The target is CutA1 divalent ion tolerance protein from Pterygota.

Target sequence: MEYEPGTHSVAYVTAPNDETAKKIARGLVENKLAACVNIIPQITSIYEWKDKIEEDSEVLMMIKTRTSIIEELTKYVRENHPYEVCEVITLPIQSGNPPYLKWLGEAVKEKN

Starting antibody Fv, with each chain numbered sequentially: VH: EVKLQESGGGLVQPGGSLKLSCATSGFGLQKVPDYWVRQTPEKRLEWVAYINSNGRETYYPDTVKGRFTISRDNAKNTLYLQMSRLKSEDTAMYYCAREIIFTYKVYWGQGTTVTVSS VL: DIVLTQSPSSLSASLGDTITITCHASQNVNIFVSWYQQKPGNIPKLLIYKASNLQTGVPSRFSGSGSGTGFTLTISSLQPEDIATYYCQQDRGNTMTFGGGTKLEIK

A model of the two together, with the target as the first chain:
């Protein structure tokens, strides 16, 4: 069966450090809210706040999951994230390696 | 629940030094810059120090630059203000304050009094 | 250094009145002006942020306006609990300054 574009999504979440990212990532996988989380260390976040450029050292989580579960995934991240306003943004997966996309779908629970 | 509590105020002679502490709790450690703000006996509010969330950037007004040093120890959840070469005009109630970036929320402590007199 | 000049320094008004307090910045501060209320014995309380946004829990009789160098706090239908000192504050970029305060009394 051919993969339909957008059936799965990547979610990006920043975290303050590796320990926090690993804790959230384990919880997501254990609760079947994500198939896999790649943790990218030592990122620099640059943004403007009140006309000043801010620079933070952070960690980036790349979360592979079903699009249908994004709402529940976002709730889990908000509830377990140390930031008051945590970043959770998503991109649809256009295509990928068929065996991997199949496994991804099987690893994540379906929305009830 | 978020909380800030200052300590270390007291009476000190002109030319003296004093270190204030501010215990913080209930906050994450990123995107929360800190301030020290003082209120004089005449009720004027004056900012005296800024430090960003990771502790690498600090700023001071000219009135205290070179005499005051802000620092933070994120492992201990504590903000500090080291004051040196104190003058009578430094007499004030000193507040720590923490902003949560993107929300415009600012949390204030209850203050600690510093009195500089002979 | 950005100086905020707040007017008037004190104000006496009757219950039910509408009053305005102005704040002039010596340099452009964009919209990054906040207004604080301080009652005797209390810490300052944020009323307005980004010049015109009402903080959660603040009565709608408080409003703010302005951008650039000129800002106004308006209090309508004055109530007894509005007795306080009011401060404007700017925090554009890496500086923060406060106005001199306006002491509000109810006749």
């Amino acid at each position: 069966m051919e993969y339909e574009p957008g059936t799965h999504s990547v979610a990006y979440v920043t975290a303050p450090n590796d320990e926090t990212a690993k804790k959230i990532a384990r919880g997501l996988v254990e609760n079947k809210l994500a198939a896999c989380v790649n943790i990218i260390p030592q990122i620099t976040s640059i943004y403007e706040w009140k006309d000043k450029i801010e620079e933070d050292s952070e960690v980036l989580m790349m979360i592979k999951t079903r699009t249908s579960i994004i709402e529940e995934l976002t709730k889990y991240v908000r509830e377990n994230h140390p930031y008051e306003v945590c970043e959770v943004i998503t991109l649809p997966i256009q295509s990928g390696n068929p065996p991997y996309l199949k496994w991804l779908g099987e690893a994540v629970k379906e929305k009830n | 629940e978020v909380k800030l509590q200052e300590s270390g105020g007291g009476l000190v002679q002109p030319g003296g030094s004093l270190k204030l502490s501010c215990a913080t709790s209930g906050f994450g450690l990123q995107k929360v810059p800190d301030y020290w703000v003082r209120q004089t006996p005449e009720k004027r509010l004056e900012w005296v120090a800024y430090i960003n969330s990771n502790g690498r950037e600090t700023y001071y007004p000219d009135t205290v630059k070179g005499r005051f040093t802000i620092s933070r120890d994120n492992a201990k959840n504590t903000l500090y203000l080291q004051m040196s070469r104190l003058k009578s005009e430094d007499t004030a109630m000193y507040y720590c304050a923490r902003e949560i970036i993107f929300t415009y929320k600012v949390y204030w402590g209850q203050g600690t009094t510093v009195t500089v007199s002979s | 250094d950005i100086v905020l000049t707040q007017s008037p320094s004190s104000l006496s008004a009757s219950l039910g009145d509408t009053i305005t307090i102005t704040c002039h910045a010596s340099q452009n501060v964009n919209i990054f002006v906040s207004w604080y209320q301080q009652k005797p014995g209390n810490i300052p309380k944020l009323l307005i942020y980004k010049a015109s946004n009402l903080q959660t829990g603040v009565p709608s009789r408080f409003s703010g306006s302005g951008s650039g160098t000129g800002f106004t706090l308006t209090i309508s239908s004055l109530q007894p609990e509005d007795i306080a000192t009011y401060y404007c504050q700017q925090d554009r970029g890496n500086t923060m300054t406060f106005g001199g305060g306006t002491k509000l009394e109810i006749k």

All structures and changes in binding described here are computed predictions, not measurements.

The first variant is H:Q30M/H:E99W (H: and L: mark the antibody's heavy and light chains, and unprefixed residues are the target's). H:Gln30 rests against Pro16 and Tyr83, while H:Glu99 touches Trp49 and forms a salt bridge with Lys50. The predicted effect is negative. The methionine finds no stable partner, and the tryptophan keeps the Trp49 contact but cannot pair with the lysine's charge. Either loss could be responsible.

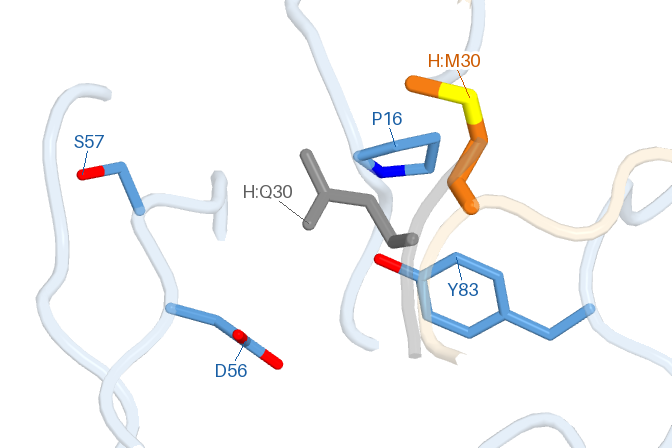
H:Q30M near Pro16, Asp56, Ser57 and Tyr83, with the old side chain gray, the new one orange and target residues blue. The close-ups each come from a single predicted structure, whose polar contacts are dashed; the text counts only contacts that most of the models share.

H:Q30Y/H:K31R changes the same glutamine and its neighbor H:Lys31, which touches Tyr83 and pairs with Asp56 and Glu58. Predicted binding is essentially unchanged, so the starting sequence remains the working design. The tyrosine adds Pro82 and a hydrogen bond to Asn17, and the arginine keeps the lysine's partners while reaching Tyr47 and Glu87. More contacts do not necessarily mean a predicted gain.

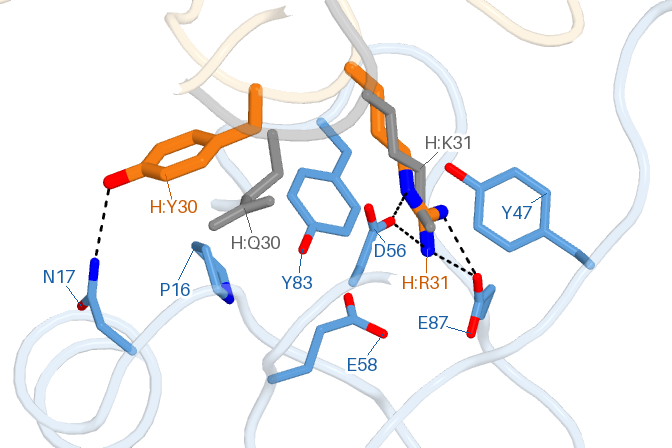
H:Q30Y and H:K31R with Pro16, Asn17, Tyr47, Asp56, Glu58, Tyr83 and Glu87.

In H:Q30K/L:F32Q, the glutamine beside Pro16 and Tyr83 is replaced along with L:Phe32, which lies against Lys50 and Asp51. This variant is a poorer predicted binder. H:Lys30 keeps the old contacts, but L:Gln32 reaches only Lys50, suggesting that the aromatic ring covers this target loop better.

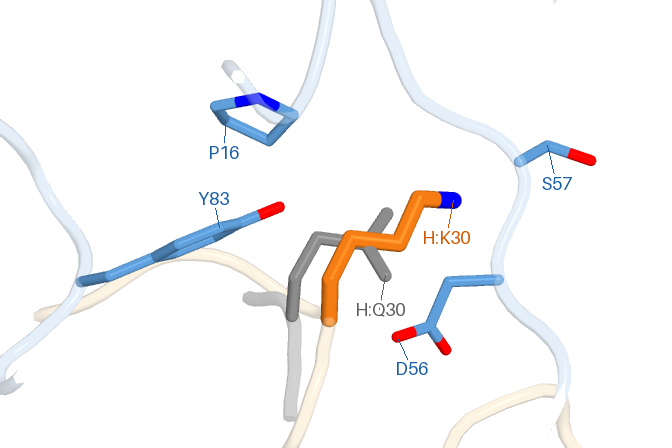
H:Q30K beside Pro16, Asp56, Ser57 and Tyr83.

H:T103K/L:F32T again removes the ring over Lys50 and Asp51, and also replaces H:Thr103, which only grazes Trp49, Glu84 and Val85. It is predicted to bind much worse. The complex cannot be modelled reliably, so the new contacts are unknown, though the result fits a preference for phenylalanine at L:32.

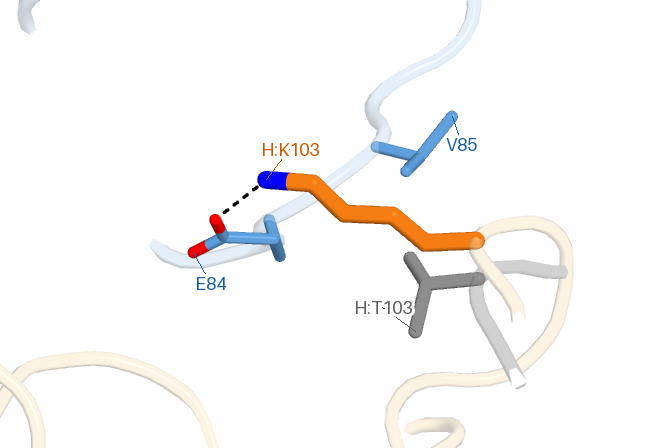
H:T103K with Glu84 and Val85.

Next is H:F102P/L:N94D. H:Phe102, in CDR-H3, sits against Tyr47 and Trp49, and L:Asn94 touches Lys52. The predicted effect is neutral, and neither substitution is kept. Proline trades Tyr47 for Val85 while staying on Trp49, and the aspartate touches Lys52 without forming a salt bridge. A smaller nonpolar ring may be enough at H:102.

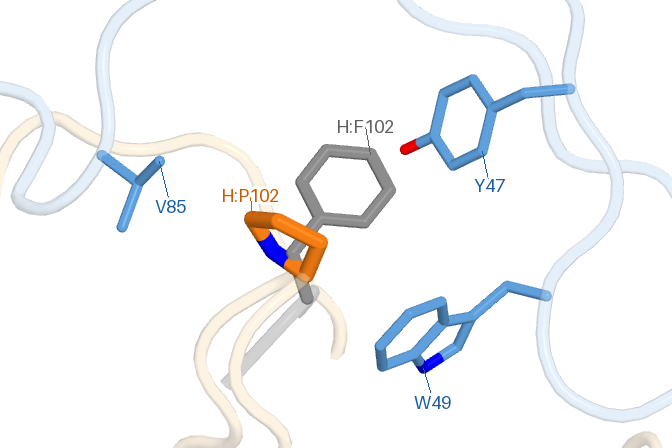
H:F102P among Tyr47, Trp49 and Val85.

H:Y104S/L:D91S alters two neighbors of Lys50: H:Tyr104 lies against it and Trp49, and L:Asp91 forms a salt bridge with it. The pair is expected to reduce affinity sharply. No trustworthy structure emerges, but serines offer neither a broad surface for the lysine's hydrocarbon stem nor a charge for its tip, which plausibly explains the drop.

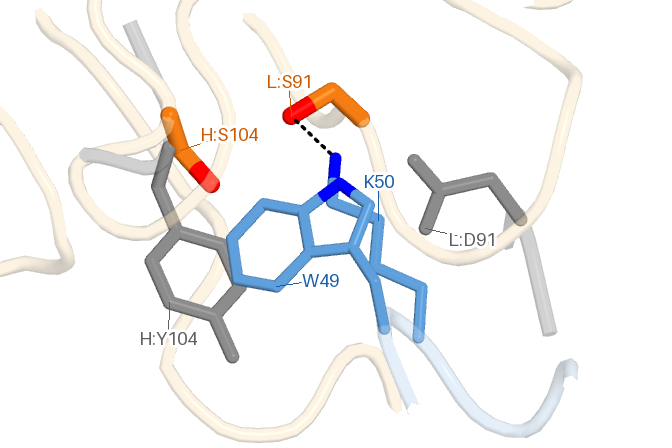
H:Y104S and L:D91S around Trp49 and Lys50.

H:Y104L/L:G93H takes the same tyrosine away from Trp49 and Lys50 and adds a side chain at L:Gly93, whose backbone hydrogen-bonds to that of Lys50. Binding is predicted to be worse. The binding geometry is too uncertain to interpret. Leucine may be a poor stand-in for the flat ring, but the histidine could also contribute.

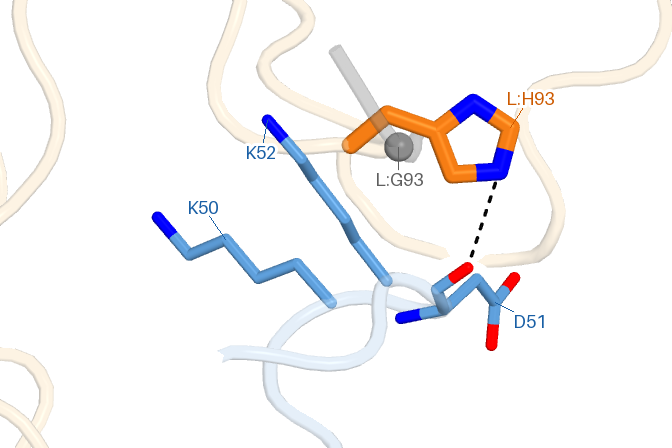
L:G93H next to Lys50, Asp51 and Lys52.

With H:E99Y/L:R92L, the residues replaced are H:Glu99, which touches Trp49 and pairs with Lys50, and L:Arg92, which pairs with Asp51. The predicted effect is strongly negative. Again there is no dependable model of the contacts. Both replacements are uncharged, so the likely cost is lost charge pairing with the target loop.

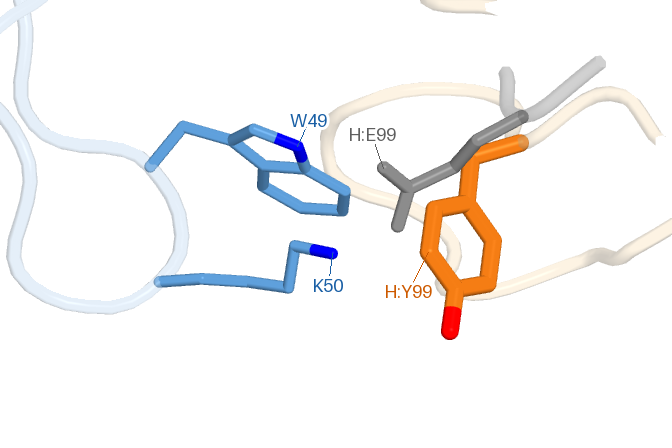
H:E99Y with Trp49 and Lys50.

H:P33V/L:G93L combines a change at H:Pro33, which has no consistent target contact, with another at the glycine bonded to the Lys50 backbone. This variant is a better predicted binder and becomes the working design. L:Leu93 keeps the backbone bond and adds contact with Asp51 and Lys52. H:Val33 stays off the target, but nearby H:Leu29 now meets Pro16 and Pro82, and H:Gln30 leaves Pro16 and bonds to the Glu84 backbone. The gain could come from the leucine's added surface, a resettled CDR-H1, or both.

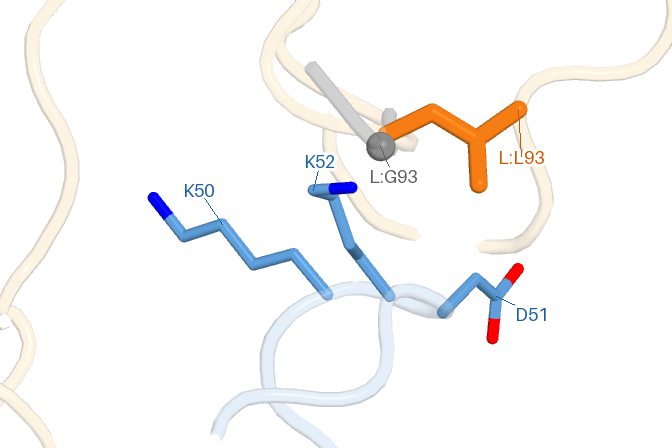
L:G93L alongside Lys50, Asp51 and Lys52.

On this background comes H:R56S/H:Y104R. H:Arg56 forms a salt bridge with Glu55, and H:Tyr104 covers Trp49 and Lys50. The variant is predicted to bind far worse. The serine loses touch with the target, and CDR-H2 hydrogen bonds to Glu54, Glu55 and Asp56 disappear. H:Arg104 still meets Trp49 but puts a positive charge near Lys50, so repulsion probably adds to the lost ring and polar contacts.

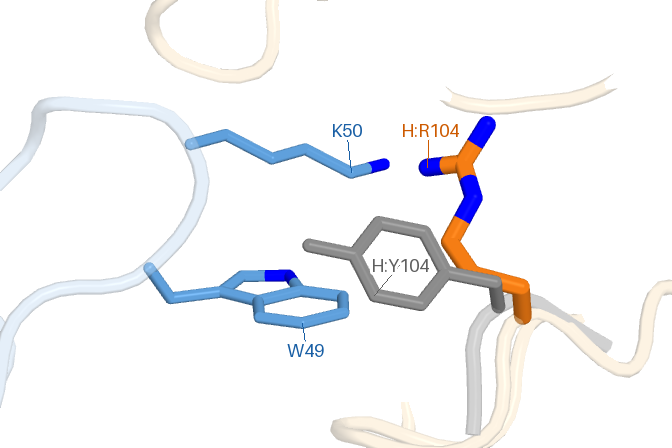
H:Y104R near Trp49 and Lys50.

H:N54Y/L:D91E replaces H:Asn54, which hydrogen-bonds to the Glu55 backbone, and lengthens the aspartate paired with Lys50. It is expected to reduce affinity. L:Glu91 preserves the salt bridge. The tyrosine leans on Asp56 and Ser57 in place of the backbone bond, H:Ser53 loses its bond to Glu54, and H:Glu57 comes close to that like charge. Disruption of CDR-H2 looks the likelier cause.

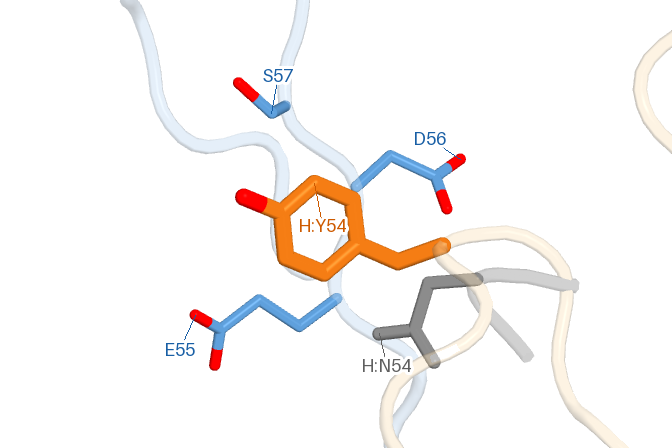
H:N54Y with Glu55, Asp56 and Ser57.

H:Y50R/L:N94L changes two marginal contacts, H:Tyr50 with Glu54 and L:Asn94 with Lys52. The result is a poorer predicted binder. The leucine settles against Lys52, and the arginine gains a salt bridge to Glu54 but also sits near positively charged Lys52. H:Ser53 and H:Asn54 lose their hydrogen bonds to the target, so the new bridge may cost more than it provides.

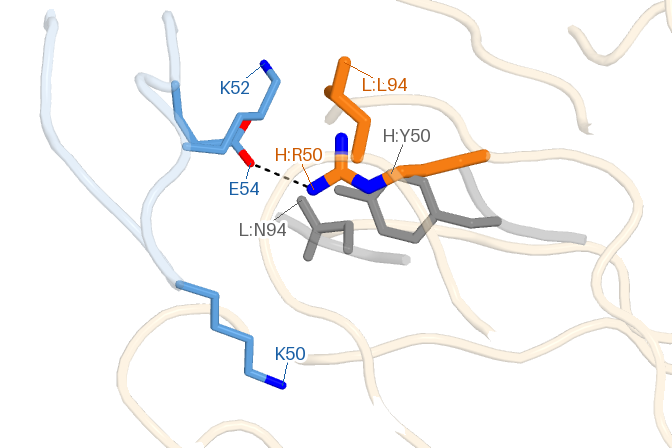
H:Y50R and L:N94L with Lys50, Lys52 and Glu54.

In H:K105S/L:R92Y, both original residues make salt bridges, H:Lys105 with Glu84 and L:Arg92 with Asp51. The predicted effect is large and negative. The serine has no lasting contact, the tyrosine touches Asp51 without charge pairing, and L:Leu93 loses both Lys52 and its backbone bond to Lys50. Grip is probably weakened at two separate sites.

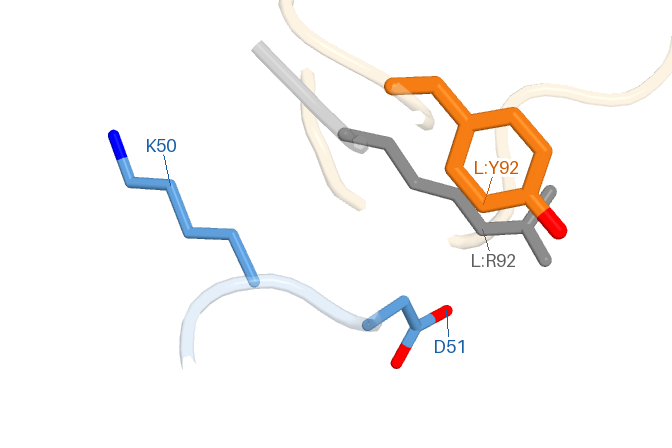
L:R92Y beside Lys50 and Asp51.

H:S53T/L:L93K replaces H:Ser53, which hydrogen-bonds to Glu54 and Asp56, and L:Leu93, which lies along Asp51 and Lys52 and bonds to the Lys50 backbone. The pair is expected to enhance affinity, and both substitutions join the working design. Threonine keeps the serine's bonds and adds close contact with Glu54, presumably through its methyl group. Lysine retains the leucine's contacts, and its charge may suit nearby Asp51, although no salt bridge appears. Their contributions cannot be separated.

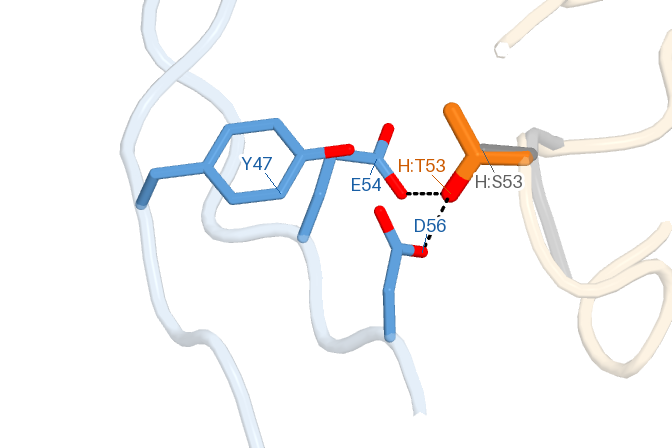
H:S53T among Tyr47, Glu54 and Asp56.

H:Q30Y/L:D91Y changes H:Gln30, now against Tyr83 and bonded to the Glu84 backbone, and L:Asp91, the partner of Lys50. Predicted binding is much worse. H:Tyr30 reaches Pro16, Asn17 and Pro82 but gives up Glu84, and H:Leu29 loses its proline contacts. L:Tyr91 touches and hydrogen-bonds to Lys50 without a salt bridge. Since H:Q30Y appeared in a neutral variant earlier, the missing charge is the stronger suspect, though the background has changed.

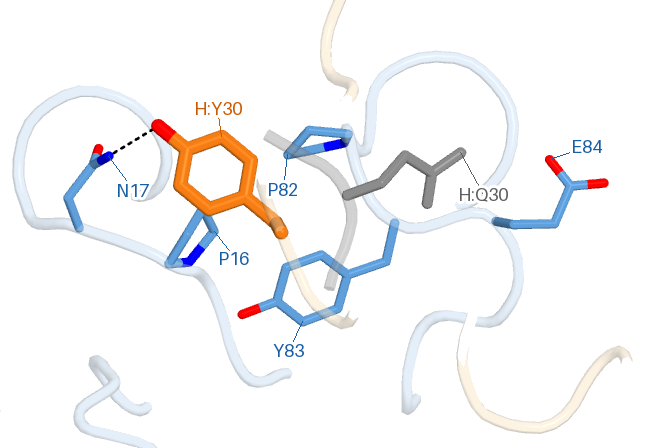
H:Q30Y with Pro16, Asn17, Pro82, Tyr83 and Glu84.

H:Y59L/L:R92Y replaces H:Tyr59, now just brushing Lys52, and the arginine paired with Asp51. It is predicted to bind worse. The leucine's contact is equally faint, while the tyrosine again touches Asp51 without a salt bridge, the probable cause. The steeper drop when L:R92Y accompanied H:K105S hints that H:Lys105 matters too.

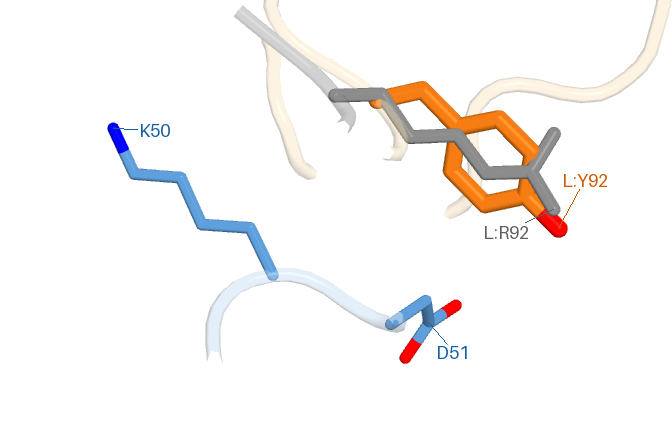
L:R92Y with Lys50 and Asp51.

The best design overall carries H:P33V/H:S53T/L:G93K. It is a much better predicted binder than the start, with moderate confidence in its modelled interface.

Final sequence: VH: EVKLQESGGGLVQPGGSLKLSCATSGFGLQKVVDYWVRQTPEKRLEWVAYINTNGRETYYPDTVKGRFTISRDNAKNTLYLQMSRLKSEDTAMYYCAREIIFTYKVYWGQGTTVTVSS VL: DIVLTQSPSSLSASLGDTITITCHASQNVNIFVSWYQQKPGNIPKLLIYKASNLQTGVPSRFSGSGSGTGFTLTISSLQPEDIATYYCQQDRKNTMTFGGGTKLEIK

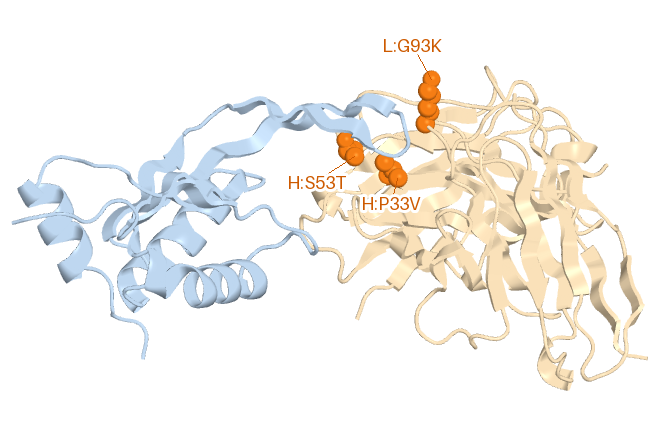
The whole final complex, with the target pale blue, the antibody pale orange and side chains that differ from the start as orange spheres.

The predictions favor a binder that wraps the target's Trp49 to Lys52 stretch with matching charges and aromatic surface. That means acids at H:99 and L:91 for Lys50, arginine at L:92 for Asp51, and the rings of H:Tyr104 and L:Phe32 alongside. At L:93 they favor a long, flexible side chain that preserves the backbone bond to Lys50, while H:Ile101 and a nonpolar residue at H:102 cover Trp49.

Along the acidic Glu54 to Glu58 stretch, the models prefer compact hydrogen-bonding residues, H:Thr53 and H:Asn54, with a positive side chain at H:31. On the other flank, H:Lys105 and H:Gln30 hold Glu84, and H:Leu29 meets Pro16 and Pro82.

Substitutions were always paired, so these single-position preferences are inferences. The predictions disfavor removing the charge partners of Lys50 and Asp51, replacing the rings beside them, crowding the target's lysines with arginine at H:50 or H:104, and gaining new contacts at the expense of the CDR-H2 hydrogen bonds.